# Substitutions in a minibinder against a phage tail terminator family protein

Target, a phage tail terminator family protein from Eubacteriales (possibly one domain of it): MYSQIMDSVIGKLNVIFPDKKIVSGQIEEGEKESCLEAGISQVSEKCVNGNRYCCSIGLFVNYHPMDTEESCQDQYHVLELLMEHLEFVSMENGMSMGCVSRNGKFENGKLIFQAEYQMFFLKNKGEDVSMEDIRLK

Starting design, a 65-residue minibinder: MTRKEERRKFYYKALKDQAETSDEDEELEEFYQMLLDTLPMDEEGKRELKEIYEYFLKELRKRNQ

Co-folded model of the target and the binder:
């Protein structure tokens, strides 16, 4: 589940930023190219009612601009695209998550973007038999 | 996929699953209200969520006839 979320986030970032390097692991020390680093920062799950659950997922996307020179315009532009295009994330299995909060801040020459998502899903309970289909209540 | 299509997919899936597991109108209404209270939405988003909610409320009422 969580690897599928990261695959979808990375896929979406590649569409948004086709010319940027996307990293989902360790960044090599002394990296000279600008990059976007992405990862899951926290996960929690709670029962909403019965067998329905809400997963809360914290995501970070950090923009490491070119080491030589950059403008605030570049970082502002990246932030605008992250704010616009990461509001929802859809996965190939038909699940999707929606953002409940997003923020960006600028520290040490880097853009730090953070988002919290909710994803709703059902955990199976005893099967209720029907003639043509199965319905969960 | 566009932002609007993604938003619709998220709202639709959430409300569909709630409607299919709800026995009473109030259960679906409470979930709809929770989405309104929790998710950041503009007026277009609120309108779209309401449309999907009303569709599944109608389907729930048909099922309970």
């Amino acid at each position: 589940m969580y690897s599928q979320i990261m695959d979808s986030v990375i896929g979406k970032l590649n569409v948004i930023f086709p010319d940027k390097k996307i990293v989902s692991g360790q960044i090599e020390e002394g990296e000279k190219e600008s990059c976007l680093e992405a990862g899951i920062s926290q996960v929690s799950e709670k029962c909403v009612n019965g067998n329905r659950y809400c997963c809360s997922i914290g995501l970070f996307v950090n923009y490491h601009p070119m080491d030589t020179e950059e403008s605030c315009q570049d970082q502002y532009h990246v932030l605008e695209l992250l704010m616009e295009h990461l509001e929802f994330v859809s996965m190939e299995n038909g699940m999707s998550m929606g953002c409940v909060s997003r923020n960006g801040k600028f520290e040490n020459g880097k853009l730090i973007f953070q988002a919290e998502y909710q994803m709703f899903f059902l955990k199976n309970k005893g099967e209720d038999v029907s003639m043509e289909d199965i319905r969960l209540k | 996929m566009t932002r609007k299509e993604e938003r619709r997919k998220f709202y639709y899936k959430a409300l569909k699953d709630q409607a299919e597991t709800s026995d009473e109108d109030e259960e679906l209404e409470e979930f709809y209200q929770m989405l309104l209270d929790t998710l950041p939405m503009d007026e277009e988003g609120k309108r779209e969520l309401k449309e999907i909610y009303e569709y599944f409320l109608k389907e729930l009422r048909k099922r309970n006839q």

The target site consists mostly of strands, with nonpolar F88, V100, F120 and L122 accompanied by charged K12, R52 and E87. From the binder's first helix, F10 rests against target F88, S96, M97, G98 and F120, while R3 and E6 form salt bridges with target E87 and K12. From its second helix, F31, M34 and L35 meet target F120, and loop residue P40 touches target V100.

All structures and outcomes here are computed predictions, and none has been measured. Each variant is built on and compared with the working design, the best so far.

## 1. F10Y/L39H

F10Y/L39H ranks far better than the start and becomes the working design. Binder Y10 keeps the phenylalanine's contacts and adds target Q118, hydrogen bonding to its backbone. H39 settles against target V100, which leucine only grazed, and binder Y11 reaches target F88. A hydroxyl that anchors an already well-placed ring plausibly helps, though the two substitutions cannot be separated.

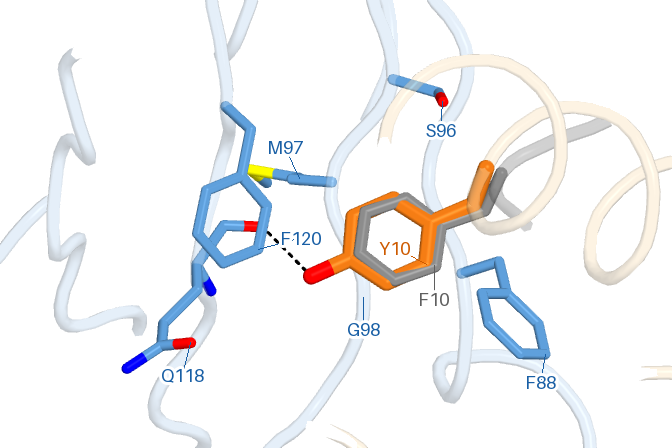
F10Y, with the old side chain in gray, the new one in orange and target F88, S96, M97, G98, Q118 and F120 in blue. Throughout, dashed lines are the polar contacts of just the one model drawn; the description keeps to bonds found in a majority of the models.

## 2. M1L/P40M

M1L/P40M scores below the working design and is dropped. Binder position 1 only brushes target S90 either way. M40 extends beyond target V100 to S101 and R102, and new hydrogen bonds appear elsewhere, but binder A14 leaves target F120. Proline's rigidity may serve this loop better than extra reach.

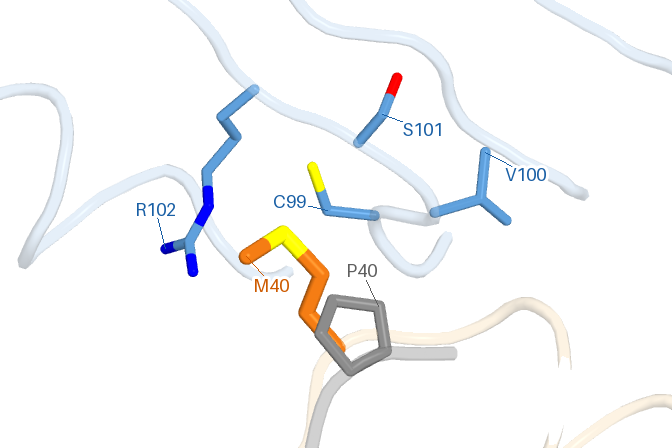
P40M beside target C99, V100, S101 and R102.

## 3. H39F/P40W

H39F/P40W is a far poorer predicted binder and is discarded. F39 adds target G98 and C99 to its V100 contact, but W40 leaves V100 and only skims target E87. Binder Y11 and A14 lose target F88 and F120, respectively, suggesting that a bulkier loop disturbs the seating of the first helix.

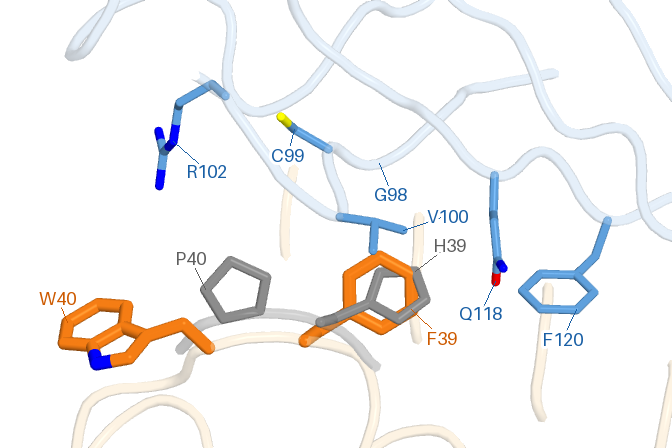
H39F/P40W with target G98, C99, V100, R102, Q118 and F120.

## 4. K9M/F31N

K9M/F31N ranks worse, so the working design stands. M9 trades lysine's contact with target G94 for glancing ones with S90 and S96. N31 hydrogen bonds to target R52 but gives up the ring's packing against R52 and F120. The polar bond probably does not repay that lost nonpolar surface.

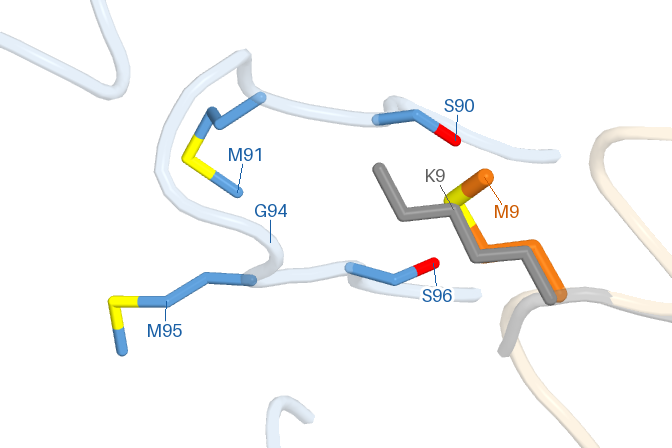
K9M near target S90, G94 and S96.

## 5. K9I/Q18A

K9I/Q18A scores above the working design and replaces it. I9 also leaves target G94 and lies loosely by S90 and S96. A18 still touches target R52 but cannot make glutamine's hydrogen bond, and binder T21 now bonds to that arginine. The smaller residue may let R52 settle differently, although either substitution could be responsible for the gain.

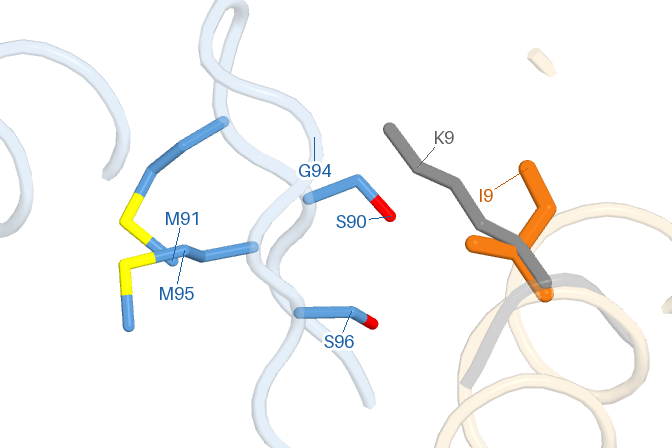
K9I near target S90, G94 and S96.

## 6. R3E/D17K/F31L

R3E/D17K/F31L ranks far worse and is set aside. The binder cannot be placed reliably, so its new contacts are unknown. Previously, R3 paired with target E87, D17 touched target L122 and F31 met target F120. An acid facing E87 and the loss of an aromatic ring are both plausible costs.

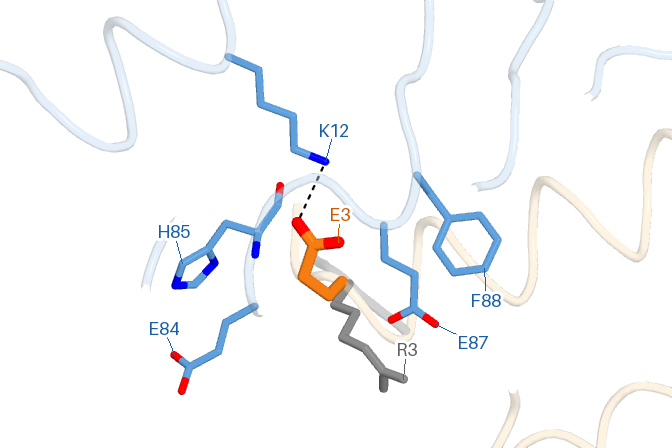
R3E with target K12, E84, H85, E87 and F88.

## 7. I9V/E20K/P40K

A poorer predicted binder results from I9V/E20K/P40K, and it is not kept. V9 stays peripheral, and neither lysine holds a lasting contact. Since E20 only grazed target L122, losing the proline against target V100 seems the likelier cause.

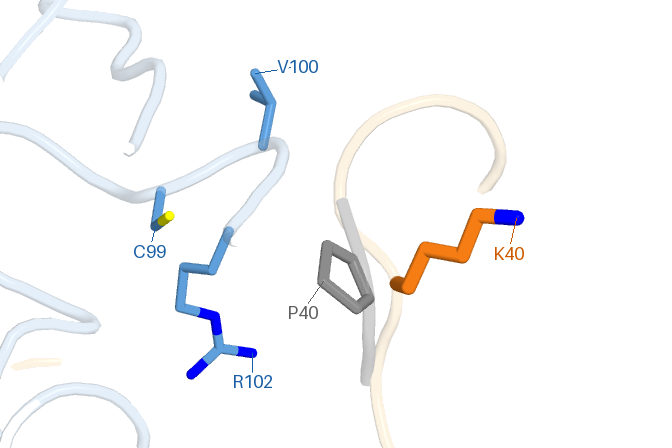
P40K beside target C99, V100 and R102.

## 8. A14G/A18T

A14G/A18T scores far below the working design and is dropped. T18 retains contact with target R52, but G14 lacks the methyl group that met target F120, and binder Y10 loses its packing against target Q118. Glycine may both leave a gap and destabilize the helix.

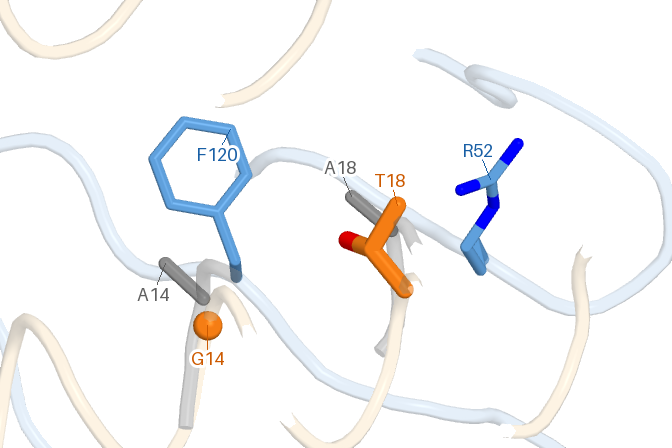
A14G/A18T with target R52 and F120.

## 9. R3H/I9M

R3H/I9M ranks about level with the working design, which stays. H3 replaces the salt bridge to target E87 with a hydrogen bond and also leans on target F88, perhaps an even exchange. M9, like isoleucine, makes only slight contact with target S96.

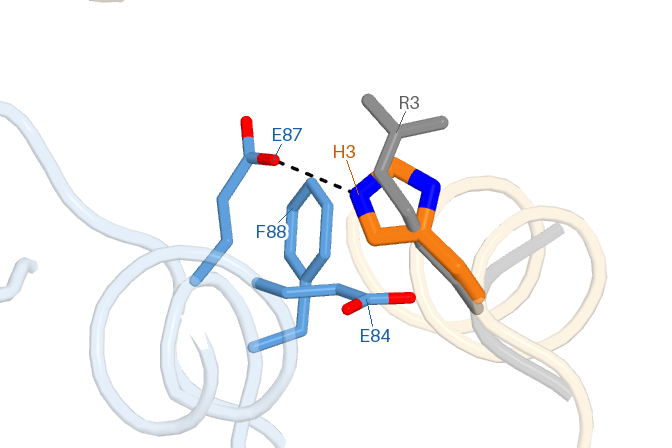
R3H with target E84, E87 and F88.

## 10. R7K/A18V/F31M

With R7K/A18V/F31M the design ranks worse, and nothing is carried forward. The three positions keep their respective target partners, F88, R52 and F120, while binder R3 switches its salt bridge from target E87 to E84. These contacts do not clearly explain the decline.

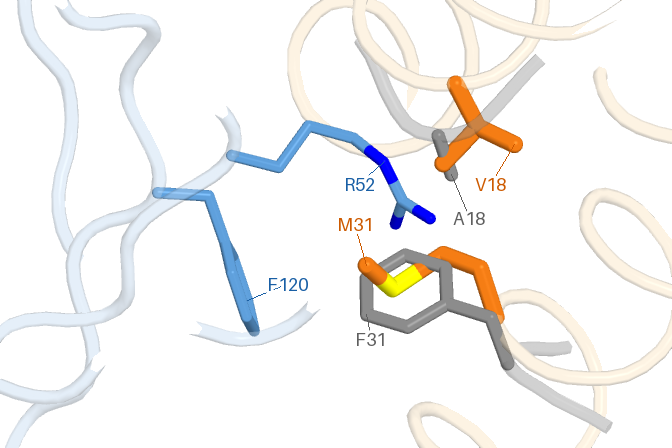
A18V and F31M with target R52 and F120.

## 11. R3Q/F31N/L35A

R3Q/F31N/L35A is a much poorer predicted binder and is discarded. Q3 exchanges the salt bridge for hydrogen bonds to target H85 and the E84 backbone, and N31 bonds to target R52. Binder positions 14, 31 and 35 all lose target F120, and Y10 loses its bond to target Q118. The new polar contacts apparently cannot replace the nonpolar cluster.

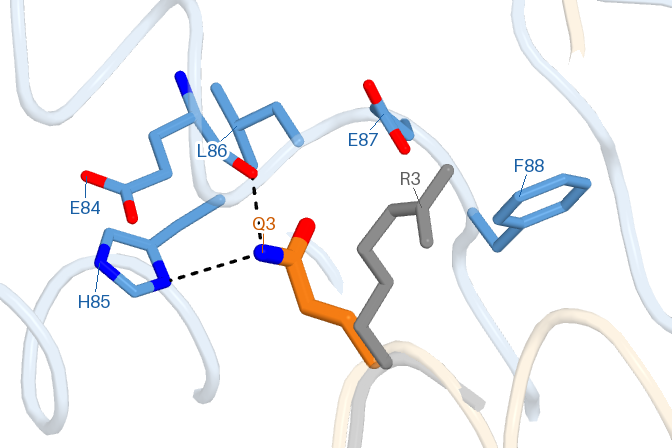
R3Q near target E84, H85, E87 and F88.

## 12. R7Q/A14L/D17V

R7Q/A14L/D17V ranks far worse, leaving the working design in place. Q7 still meets target F88, while L14 and V17 keep their partners and also reach target M131. The binder shifts, however, and its Y10 no longer lies against target Q118 or F120. Leucine may be too large for the space that alanine fills.

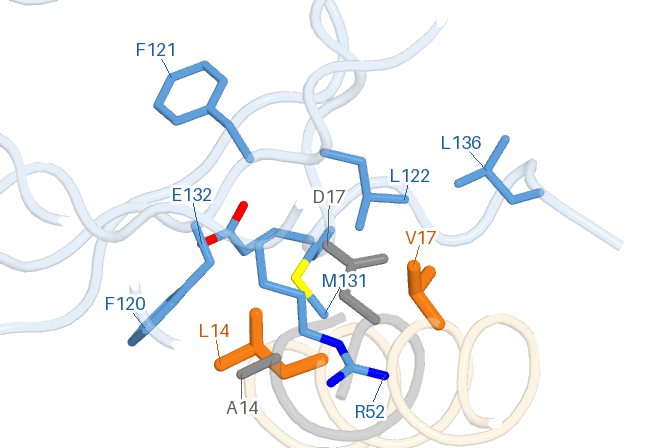
A14L and D17V with target R52, F120, L122, M131 and E132.

## 13. E6D/Y10W

E6D/Y10W scores below the working design and is not retained. D6 preserves the salt bridge to target K12 and adds a hydrogen bond to target S90, and W10 reproduces tyrosine's contacts. Binder M34 and L35 both lose target F120, so the larger ring may displace the second helix.

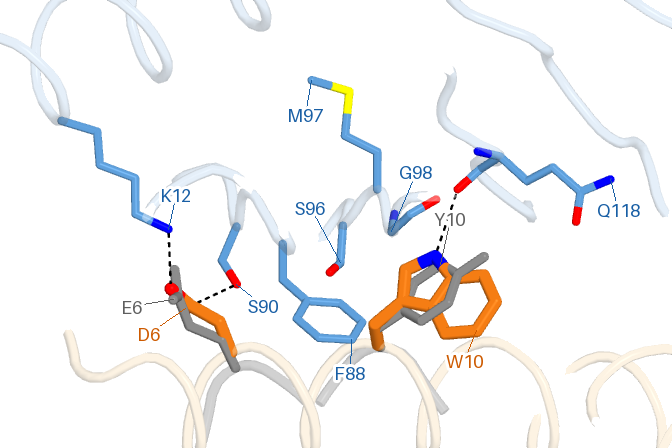
E6D/Y10W with target K12, F88, S90, S96, M97, G98 and Q118.

## 14. D17E/M34S/G45A

D17E/M34S/G45A is a better predicted binder and becomes the working design. E17, one carbon longer than aspartate, keeps target L122 and reaches F121, hydrogen bonding to its backbone. S34 gives up target F120, and a few packing contacts lapse elsewhere. A45, like glycine, has no lasting target contact but may stabilize the binder's third helix. The share of each substitution is unresolved.

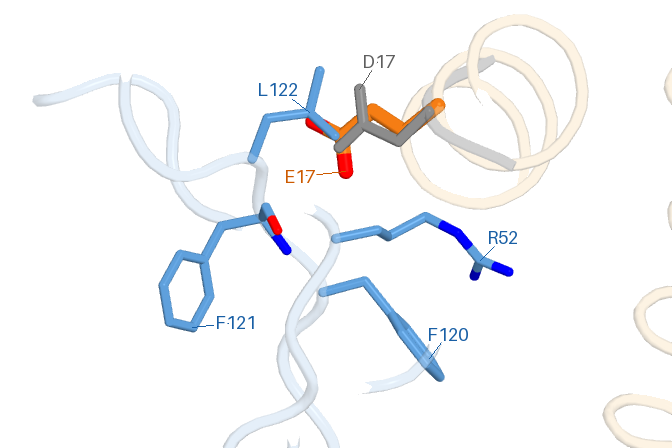
D17E with target R52, F120, F121 and L122.

## 15. F31Y/L35F

F31Y/L35F scores far below the new working design and is dropped. Y31 stays against target F120, but F35 loses that contact, as do binder Y10 and A14. Added bulk probably crowds the cluster, and new backbone hydrogen bonds elsewhere do not appear to compensate.

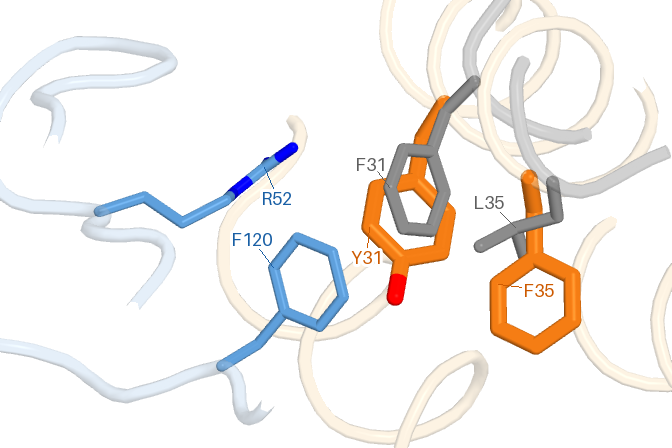
F31Y/L35F with target R52 and F120.

## 16. Y10S/F31Q

Y10S/F31Q ranks far worse and is set aside. No dependable arrangement of the complex emerges. Both original rings lay against target F120, and Y10 also spanned target F88 and S96 through G98, so their polar replacements likely remove the heart of the interface.

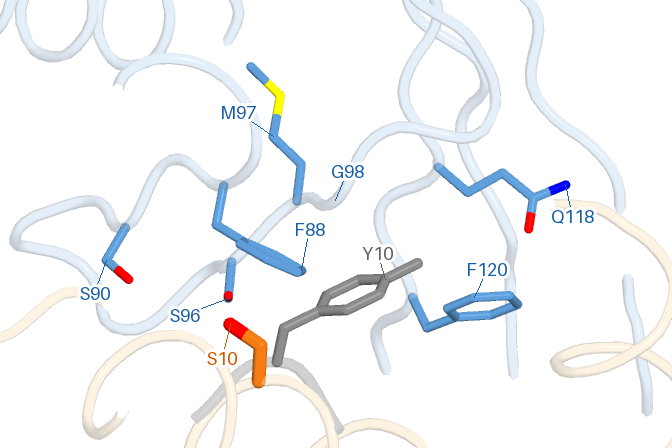
Y10S, laid onto the earlier design's pose, with target F88, S96, M97, G98, Q118 and F120.

## The final design

The best design is variant 14, which carries K9I/F10Y/D17E/Q18A/M34S/L39H/G45A. It ranks far better than the start, and its interface is predicted with confidence.

Final sequence: MTRKEERRIYYYKALKEAAETSDEDEELEEFYQSLLDTHPMDEEAKRELKEIYEYFLKELRKRNQ

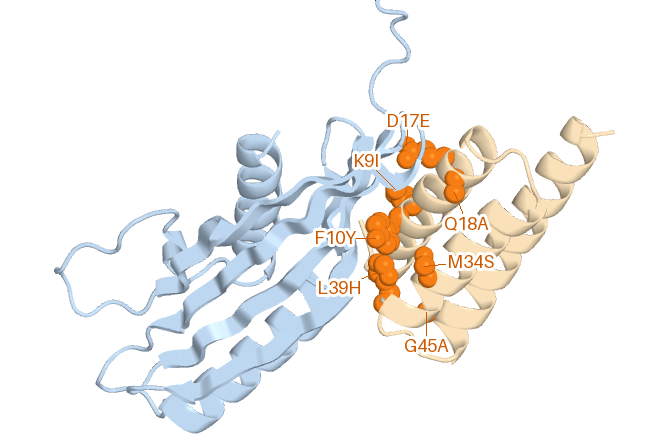
The final complex, with the target in pale blue, the binder in pale orange and side chains that differ from the start as orange spheres.

## What this target wants

The predictions favor a closely fitted nonpolar cluster around target F120: tyrosine at binder position 10, alanine at 14, phenylalanine at 31 and leucine at 35. Variants that depart from these residues, toward larger or smaller ones, rank worse. Because substitutions always come in groups, each individual preference is an inference.

Around that core, the predictions favor side chains that reach the target backbone, as binder Y10 does at Q118 and binder E17 at F121. Histidine and proline at binder positions 39 and 40 suit target V100, and alanine at 18 suits the region near target R52. Binder position 3 appears to need a hydrogen bond donor for target E87, while an acid at 6 pairs with target K12. Binder positions 9 and 34 seem more forgiving.

The predictions disfavor glycine or bulk at binder position 14, replacing P40, and possibly an acid facing target E87. Above all, they disfavor gaining peripheral contacts at the cost of the packing around target F120.